# Minibinder edits against a tRNA adenosine deaminase-associated protein

The target was a tRNA adenosine deaminase-associated protein from Actinomycetes.

Target sequence: MAVAEENAVDGFAITASRESGVWRCGVLPPAVLESVESCVRATRQQPGDGGALGLVNISDEFFVVIRAVGGGDDVRLLLSDATAALDWDFAADVAQRLDEDVDEDSAEDDLWPIGDLGILEDLGVSAGELRVIMDDVDLYADEMLGLIARRLGFAEEFAQALDTLPR

Starting minibinder: VTIKLRRPIQDIVERYVRTYRKKQREIAEEAARGGDVAEARRKLARIADKIEDTELGLVWPQKRRRRRAREAA

Folding the sequences together gives this model.
Amino acid sequence: MAVAEENAVDGFAITASRESGVWRCGVLPPAVLESVESCVRATRQQPGDGGALGLVNISDEFFVVIRAVGGGDDVRLLLSDATAALDWDFAADVAQRLDEDVDEDSAEDDLWPIGDLGILEDLGVSAGELRVIMDDVDLYADEMLGLIARRLGFAEEFAQALDTLPR
Amino acid sequence: VTIKLRRPIQDIVERYVRTYRKKQREIAEEAARGGDVAEARRKLARIADKIEDTELGLVWPQKRRRRRAREAA
């Protein structure tokens, strides 16, 4: 009965990059959420020293971290929930790029997360710390990204970027 | 922009319900052994919320509003 209040974007992609020790966050156009390649390309194009991060939230069900470093030659990926690859084209694309095959039997074995758990280690967030965030039963995907932003030192920039999104 | 699902909502919900039932049995078995199941029960409740949100067809802002309303209750 109620019309969907917004022709709503079912998530967001926020970039974080650092120049001269200062973090900047920007909201990517919602159209990038249509494909991982679009998100990767947009993240790679962000200015900054030492590469950029793409922080992607899909429907508060899972997140993806994209890391473009070293002049953008290599891209690193982390998918928070491998079982999302069963249900979401975006997550399936991430899994394919990681050369991971996720099926229902694997999902019953709790194959979370997949990809590069060390993706933020040189920035001061270890694989163990990421695992604690992702294992926290009380956090949703957008909240997990916010905690990551806090651990990395750009909580305020991340919150400001979020404030520009509908609702 | 609508983010594409790989299968009908009904099939996705069916998988979530199977997972819910499996974990519910595991909780009962662990509780029977005298184990601590508090975290597992919270995880189970999260699956139930996920099932409901999916059945209602909610998108991200709606999901967040519902979750905050449930937490405030």
């Amino acid at each position: 009965m109620a019309v969907a209040e917004e022709n709503a974007v079912d998530g967001f992609a926020i970039t974080a990059s650092r120049e001269s020790g200062v973090w900047r966050c920007g909201v990517l156009p919602p159209a990038v959420l249509e494909s991982v390649e679009s998100c990767v390309r947009a993240t790679r194009q962000q200015p900054g020293d030492g590469g950029a991060l793409g922080l992607v939230n899909i429907s508060d069900e899972f997140f993806v971290v994209i890391r473009a470093v070293g002049g953008g030659d290599d891209v690193r990926l982390l998918l928070s929930d491998a079982t999302a690859a069963l249900d979401w084209d975006f997550a399936a694309d991430v899994a394919q790029r990681l050369d991971e095959d996720v099926d229902e039997d694997s999902a019953e074995d709790d194959l979370w997360p997949i990809g590069d758990l060390g993706i933020l280690e040189d920035l001061g967030v270890s694989a163990g710390e990421l695992r604690v965030i992702m294992d926290d039963v009380d956090l949703y995907a957008d909240e997990m990204l916010g905690l990551i932003a806090r651990r990395l030192g750009f909580a305020e920039e991340f919150a400001q970027a979020l404030d520009t999104l509908p609702r | 922009v609508t983010i594409k699902l790989r299968r009908p909502i009904q099939d996705i919900v069916e998988r979530y319900v199977r997972t819910y039932r499996k974990k519910q049995r595991e909780i009962a078995e662990e509780a029977a052994r005298g184990g601590d199941v508090a975290e597992a029960r919270r995880k189970l409740a999260r699956i139930a919320d996920k099932i409901e949100d999916t059945e209602l067809g909610l998108v991200w802002p709606q999901k967040r509003r519902r979750r905050r309303a449930r937490e405030a209750a």

All structures and binding outcomes described here were computed predictions, and none was measured experimentally.

## The binder's N-terminal loop and first helix

In step 1, L5K with K23H greatly reduced predicted binding relative to the starting design, which remained the incumbent. Binder Leu5 had rested against target Trp88, and binder Lys23 had formed a salt bridge with target Asp110. The variant could not be placed reliably on the target. Putting a charge at a hydrophobic contact was one plausible cause.

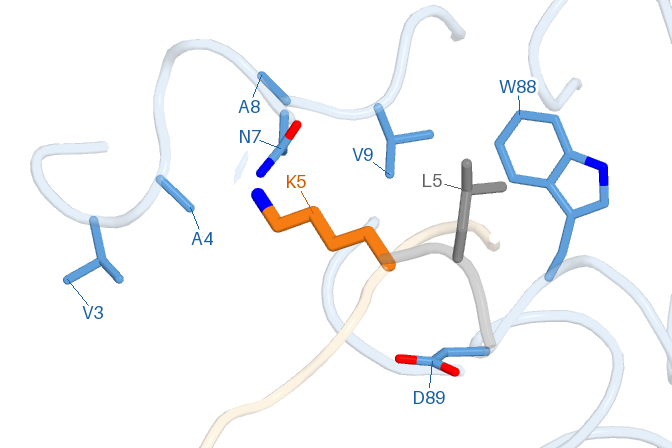
The L5K edit near target Trp88 and Asp89, with the old side chain in gray, the new one in orange and target residues in blue. These views use one predicted model apiece and draw its polar contacts as dashes; a bond that most other predictions lack is treated as absent in the text.

Step 2 paired K23H with V37L, and the computed consequence for complex formation was a loss. Binder His23, shorter than lysine and mostly neutral, only brushed target Asp109 and Asp110, giving up the salt bridge. Binder position 37 made no lasting contact in either form. Elsewhere, binder Arg46 lost its hydrogen bonds to the target backbone.

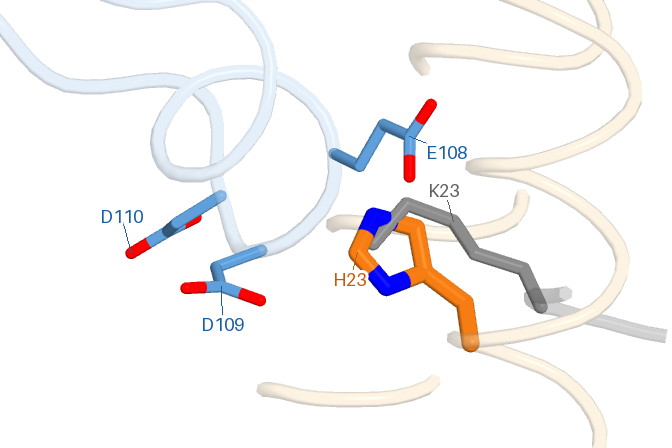
K23H beside target Glu108, Asp109 and Asp110.

The main finding for R6Y with K23Y, in step 3, was a weaker predicted interaction. Binder Arg6 had stretched along target residues 85 to 89, hydrogen bonding to the Ala85 backbone and pairing with Asp89. Tyrosine did neither, although the main-chain bond to target Asp87 survived. Binder Tyr23 also lacked the charge to pair with target Asp110.

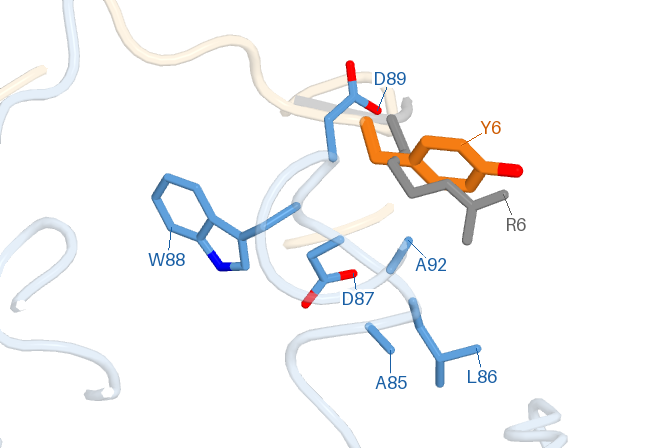
R6Y with target Ala85 through Asp89 and Ala92.

## The binder's helices and the target's acidic surface

Once R7M and R46V were in the sequence, in step 4, predicted affinity was much lower. Binder Met7 lacked arginine's salt bridges to target Asp87 and Glu104. Binder Val46 touched target Val137 but had no side-chain donor for the backbone there, and the binder shifted. Removing positive charge from separate acidic patches probably loosened the fit.

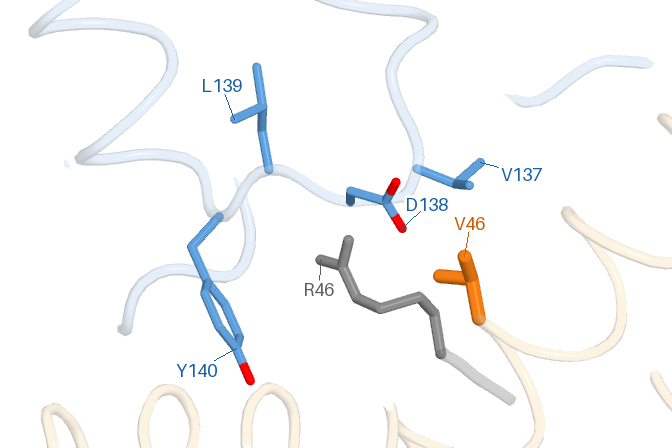
R46V beside target Val137 through Tyr140.

Step 5 combined P8S, R18A, T54L and R65A, which improved predicted binding and gave a new incumbent. Binder Arg65 had lain close to target Arg167, so alanine may have relieved a repulsion. R18A removed a salt bridge to target Glu104, while binder positions 8 and 54 had no persistent contacts before or after. Binder Asp49 gained a hydrogen bond to target Tyr140. No single edit could be credited.

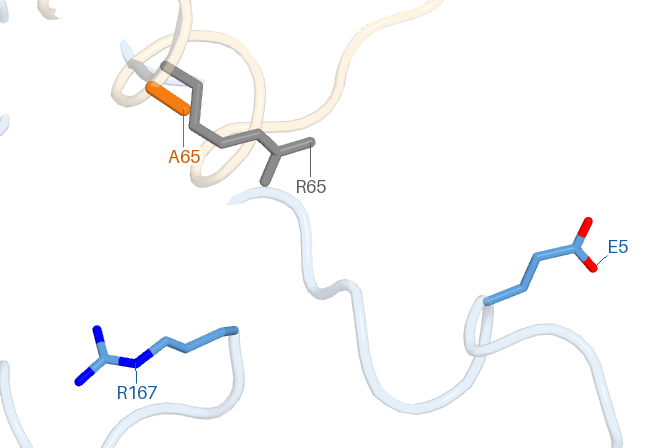
R65A near target Glu5 and Arg167.

For K23H with R46H, in step 6, the modelled consequence was a gain in binding, and both edits were carried forward. Binder Lys23 had already lost its salt bridge in the incumbent, which may explain why a histidine grazing target Asp110 was now acceptable. Binder His46 retained a hydrogen bond to the backbone of target Val137 and contact with Tyr140, and binder Tyr16 settled against target Glu61.

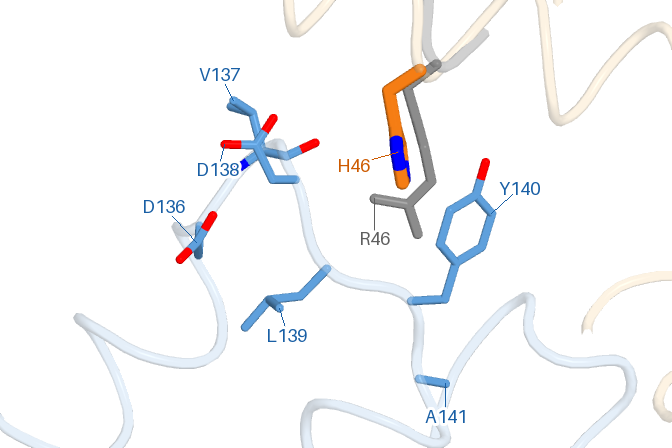
R46H along target Asp136 through Ala141.

The result of step 7, the reversions A18R and H46R, was a weaker predicted interaction. Binder Arg18 hardly reached target Glu104. Binder Arg46 hydrogen bonded more extensively than histidine to target residues 137 to 140, while binder Tyr16 lost its packing against target Glu61. These contacts did not clearly explain the decline.

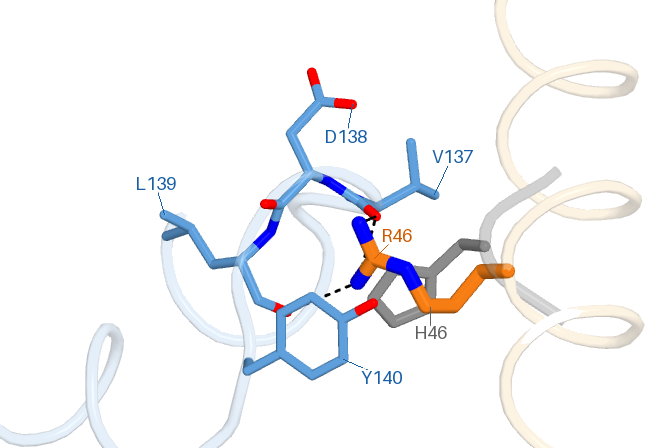
H46R with target Val137, Asp138, Leu139 and Tyr140.

With Y16R and H46R in place, in step 8, predicted affinity was higher, and this variant became the incumbent. Binder Tyr16 had hydrogen bonded to target Glu61. Arginine formed salt bridges with target Glu61 and Asp81 and lay against Trp88, a setting suited to a long, cationic side chain. Binder Arg46 now paired with target Asp138 and Glu143. Because H46R had also been part of the previous loss, Y16R was the likelier contributor, although it was never tested alone.

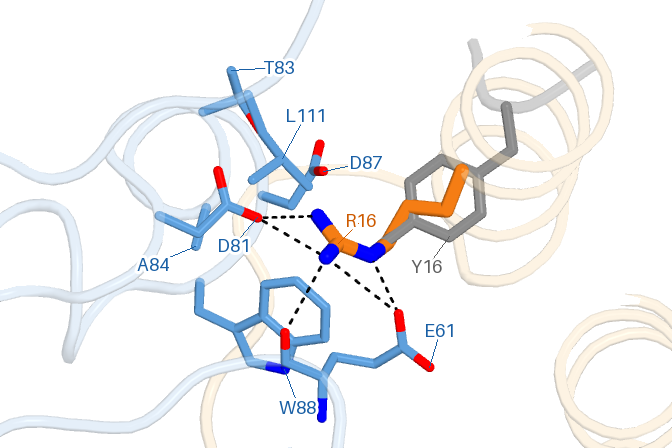
Y16R among target Glu61, Asp81 and Trp88.

In step 9, R16H with D49V sharply reduced predicted binding relative to the incumbent. Binder His16 kept a hydrogen bond to target Glu61 but lost the salt bridges and the contact with target Trp88. Binder position 49 only skimmed target Tyr140 in either form, which pointed to the loss of arginine's charge and reach as the more probable cause.

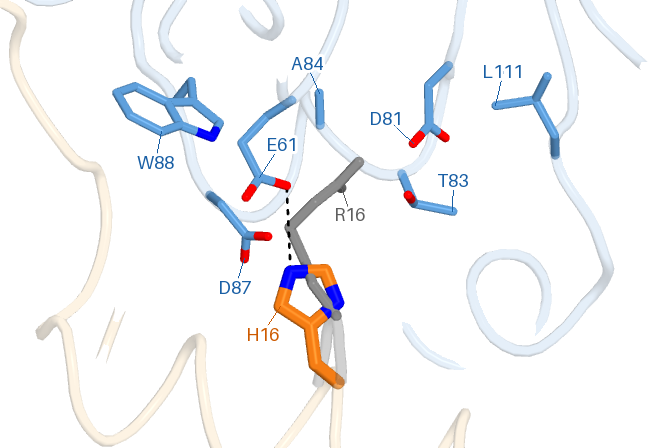
R16H near target Glu61, Asp81 and Trp88.

Step 10 introduced R6D, R46M, I47K and R64Q, and the computed consequence for complex formation was a large loss. No dependable binding arrangement emerged. The edits removed binder arginines that had engaged target Asp87, Asp138, Glu143 and Asp163, along with an isoleucine touching Asp138. Binder Asp6 would probably also have been repelled by target Asp87 and Asp89.

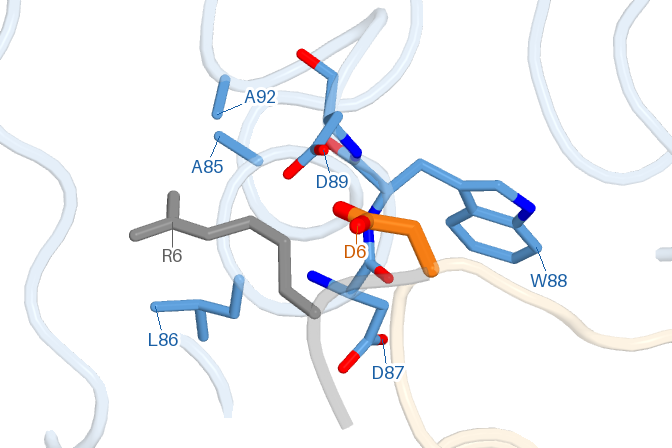
R6D overlaid on the earlier design's pose, near target Asp87, Trp88 and Asp89.

The finding for D49H with R70N, in step 11, was a weaker modelled interaction. Binder position 49 stayed in marginal contact with target Tyr140, and binder position 70 lost a similarly faint one. Nevertheless, the binder moved, and its Lys50 lost a backbone hydrogen bond to that tyrosine. The local contacts did not account for the movement.

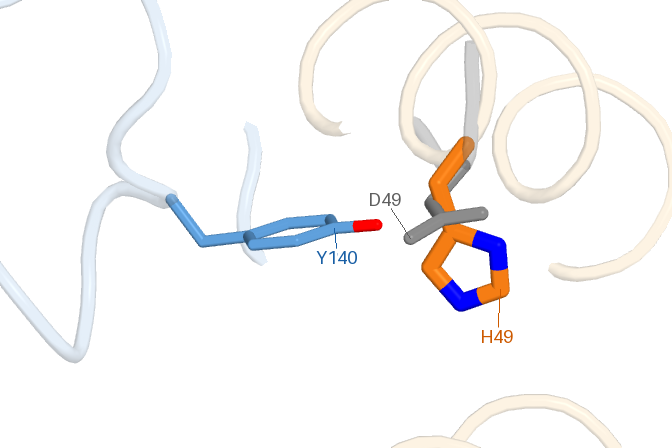
D49H beside target Tyr140.

Once T2F, R15P, R16I and R46N were introduced, in step 12, expected affinity was far lower. The complex could not be modelled with confidence. Binder Thr2 had been peripheral, but the replaced arginines had formed salt bridges with target Asp87, Glu61, Asp81, Asp138 and Glu143. Proline, which lacks a backbone amide hydrogen, may also have disrupted the binder's first helix.

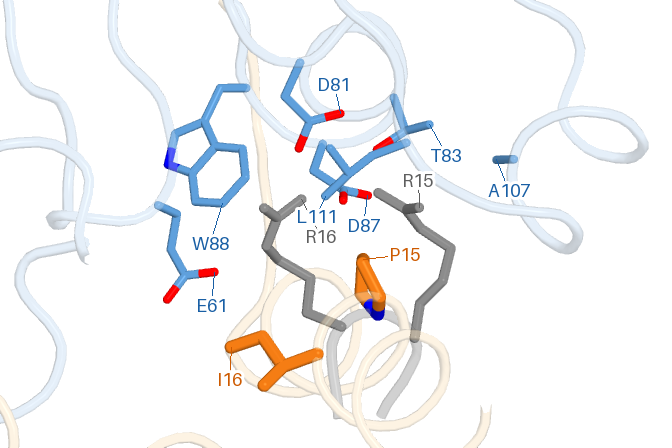
R16I and R15P overlaid on the earlier design's pose, near target Glu61, Asp81 and Asp87.

## The surface around target Asp10 and Glu34

In step 13, K4H, R46N, V59Y and P61Q together greatly reduced predicted binding. Binder His4 preserved the main-chain bond to target Asp89, binder Tyr59 lay along target residues 8 to 10, and binder Gln61 bonded to the backbone of target Pro166. Binder Asn46, however, traded the salt bridges to target Asp138 and Glu143 for a hydrogen bond to the Val137 backbone, and the binder changed position. The new contacts apparently did not compensate.

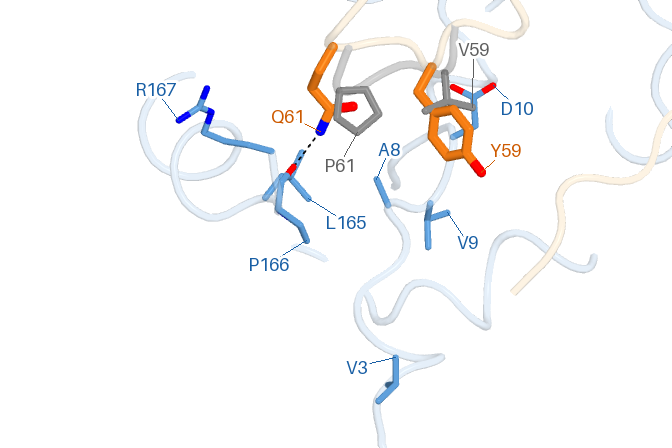
V59Y and P61Q near target Ala8, Val9, Asp10 and Pro166.

Step 14 tested V1M with K4Y, which made essentially no difference to computed complex formation, so the incumbent was retained. Binder Met1 still touched target Pro30 and Glu34, exchanging Ala31 for Val9 and Leu33. Binder Tyr4 added contact with target Glu34 and kept the bond to Asp89, which, being between main chains, did not require lysine.

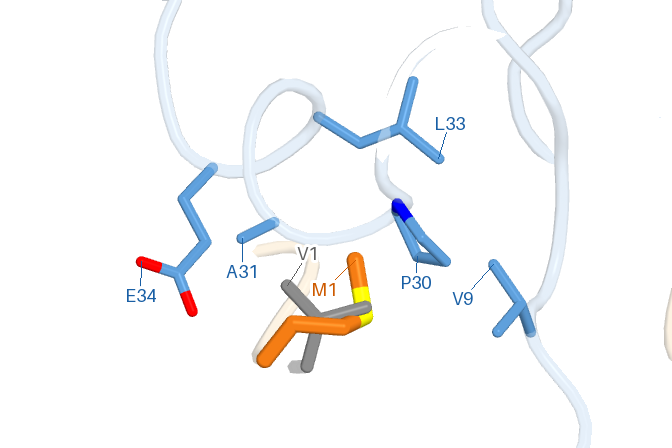
V1M among target Val9, Pro30, Ala31, Leu33 and Glu34.

The result for T2D, Y20L, Q24M and V59T, in step 15, was a weaker predicted interaction. Binder Leu20 lacked the hydroxyl group of tyrosine and lost the hydrogen bond to target Glu61. Binder Asp2 and Met24 made no lasting contacts, while binder Thr59 stayed against target Asp10 but left Ala2. Binder Val1 also slipped from target Pro30 and Ala31, so several causes were possible.

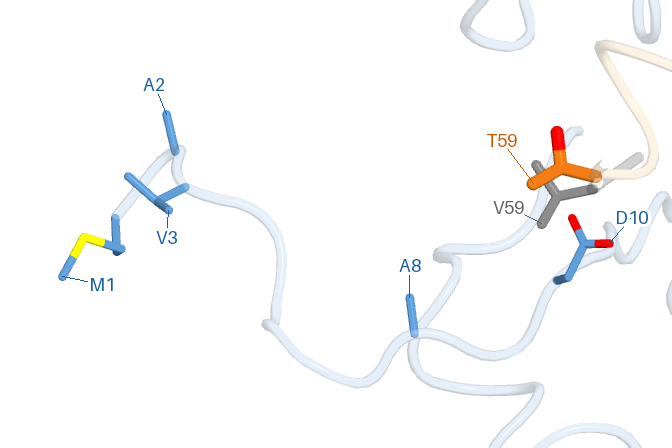
V59T near target Ala2 and Asp10.

With V1P, I47A, D49S and V59P in the sequence, in step 16, predicted affinity was much lower. Binder Pro1 left the target patch around Pro30, binder Ala47 no longer reached target Asp138, and binder Pro59 scarcely met target Asp10. A hydrogen bond from binder Ser49 to target Tyr140 seemed too little to offset the lost packing.

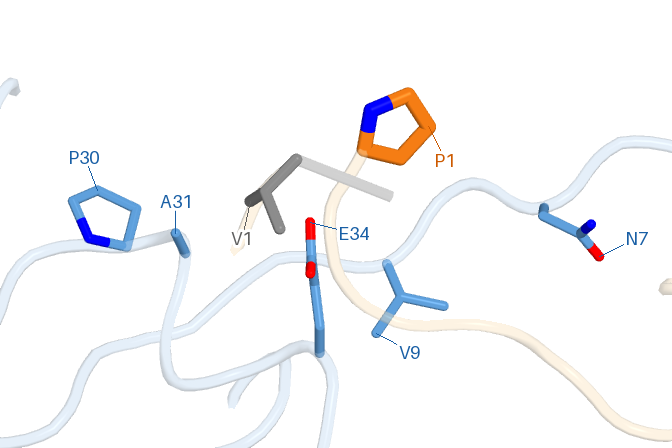
V1P with target Pro30, Ala31 and Glu34.

In step 17, I3L with I12N severely reduced predicted binding. Binder Ile3 had nestled against target Asp10 and Ile58, and binder Ile12 against target Asp87 and Trp88. In the displaced binder, Leu3 had no stable partner and Asn12 merely brushed target Val137 and Tyr140. Either the altered branching at position 3 or the polarity at position 12 could have been responsible.

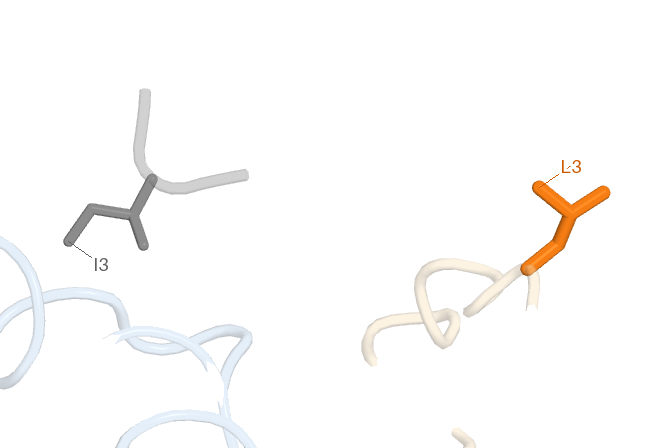
I3L with the old binder overlaid on the new pose and no target residue near enough to be drawn.

Step 18 combined V59T with W60F, with no appreciable consequence for predicted complex formation, and the incumbent stayed. Binder Phe60 occupied tryptophan's site against target Gly11, Phe12 and Leu165 and kept the backbone bond to Asp10, but lost the hydrogen bond to Asp142. Binder Thr59 still touched target Asp10. Aromatic packing therefore appeared to matter more here than the indole hydrogen bond.

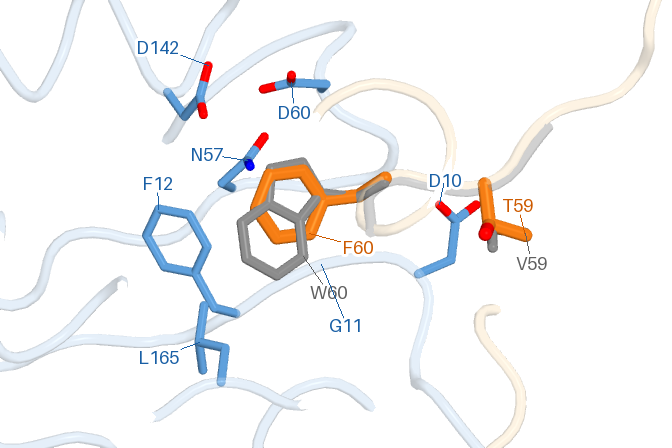
W60F and V59T near target Asp10, Phe12, Asp142 and Leu165.

## The whole interface

The best design was the incumbent from step 8, which carried P8S, Y16R, R18A, K23H, T54L and R65A. It was predicted to bind far better than the starting design, and its interface was modelled with confidence.

Final minibinder: VTIKLRRSIQDIVERRVATYRKHQREIAEEAARGGDVAEARRKLARIADKIEDLELGLVWPQKRARRRAREAA

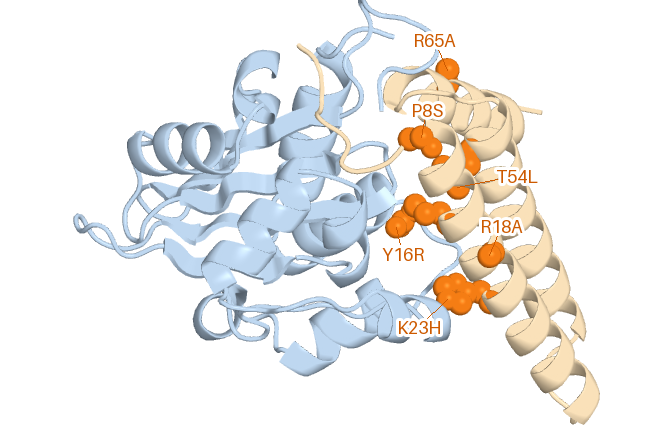
The final complex, with the target in pale blue, the binder in pale orange and side chains that differ from the start as orange spheres.

The predictions favored long, positively charged side chains facing the target's acidic groups. Binder Arg6, Arg7 and Arg15 gathered around target Asp87, binder Arg16 bridged target Glu61 and Asp81, and binder Arg46 bridged target Asp138 and Glu143. Histidine also served at binder position 46 in one background.

They also favored nonpolar packing, with binder Val1 near target Pro30, binder Ile3 against target Ile58, binder Leu5 and Ile12 against target Trp88, and an aromatic ring at binder position 60 beside target Phe12. Methionine at binder position 1, tyrosine at 4, threonine at 59 and phenylalanine at 60 were tolerated.

Since edits always came in groups, the features to avoid were inferences. The predictions disfavored variants that replaced binder Arg6, Arg7 or Arg16, put valine, methionine or asparagine at position 46, made positions 5 or 12 polar, or introduced proline at contact sites. Positive charge also appeared to need an acidic partner, and the favored design had none at binder position 65, which had faced target Arg167.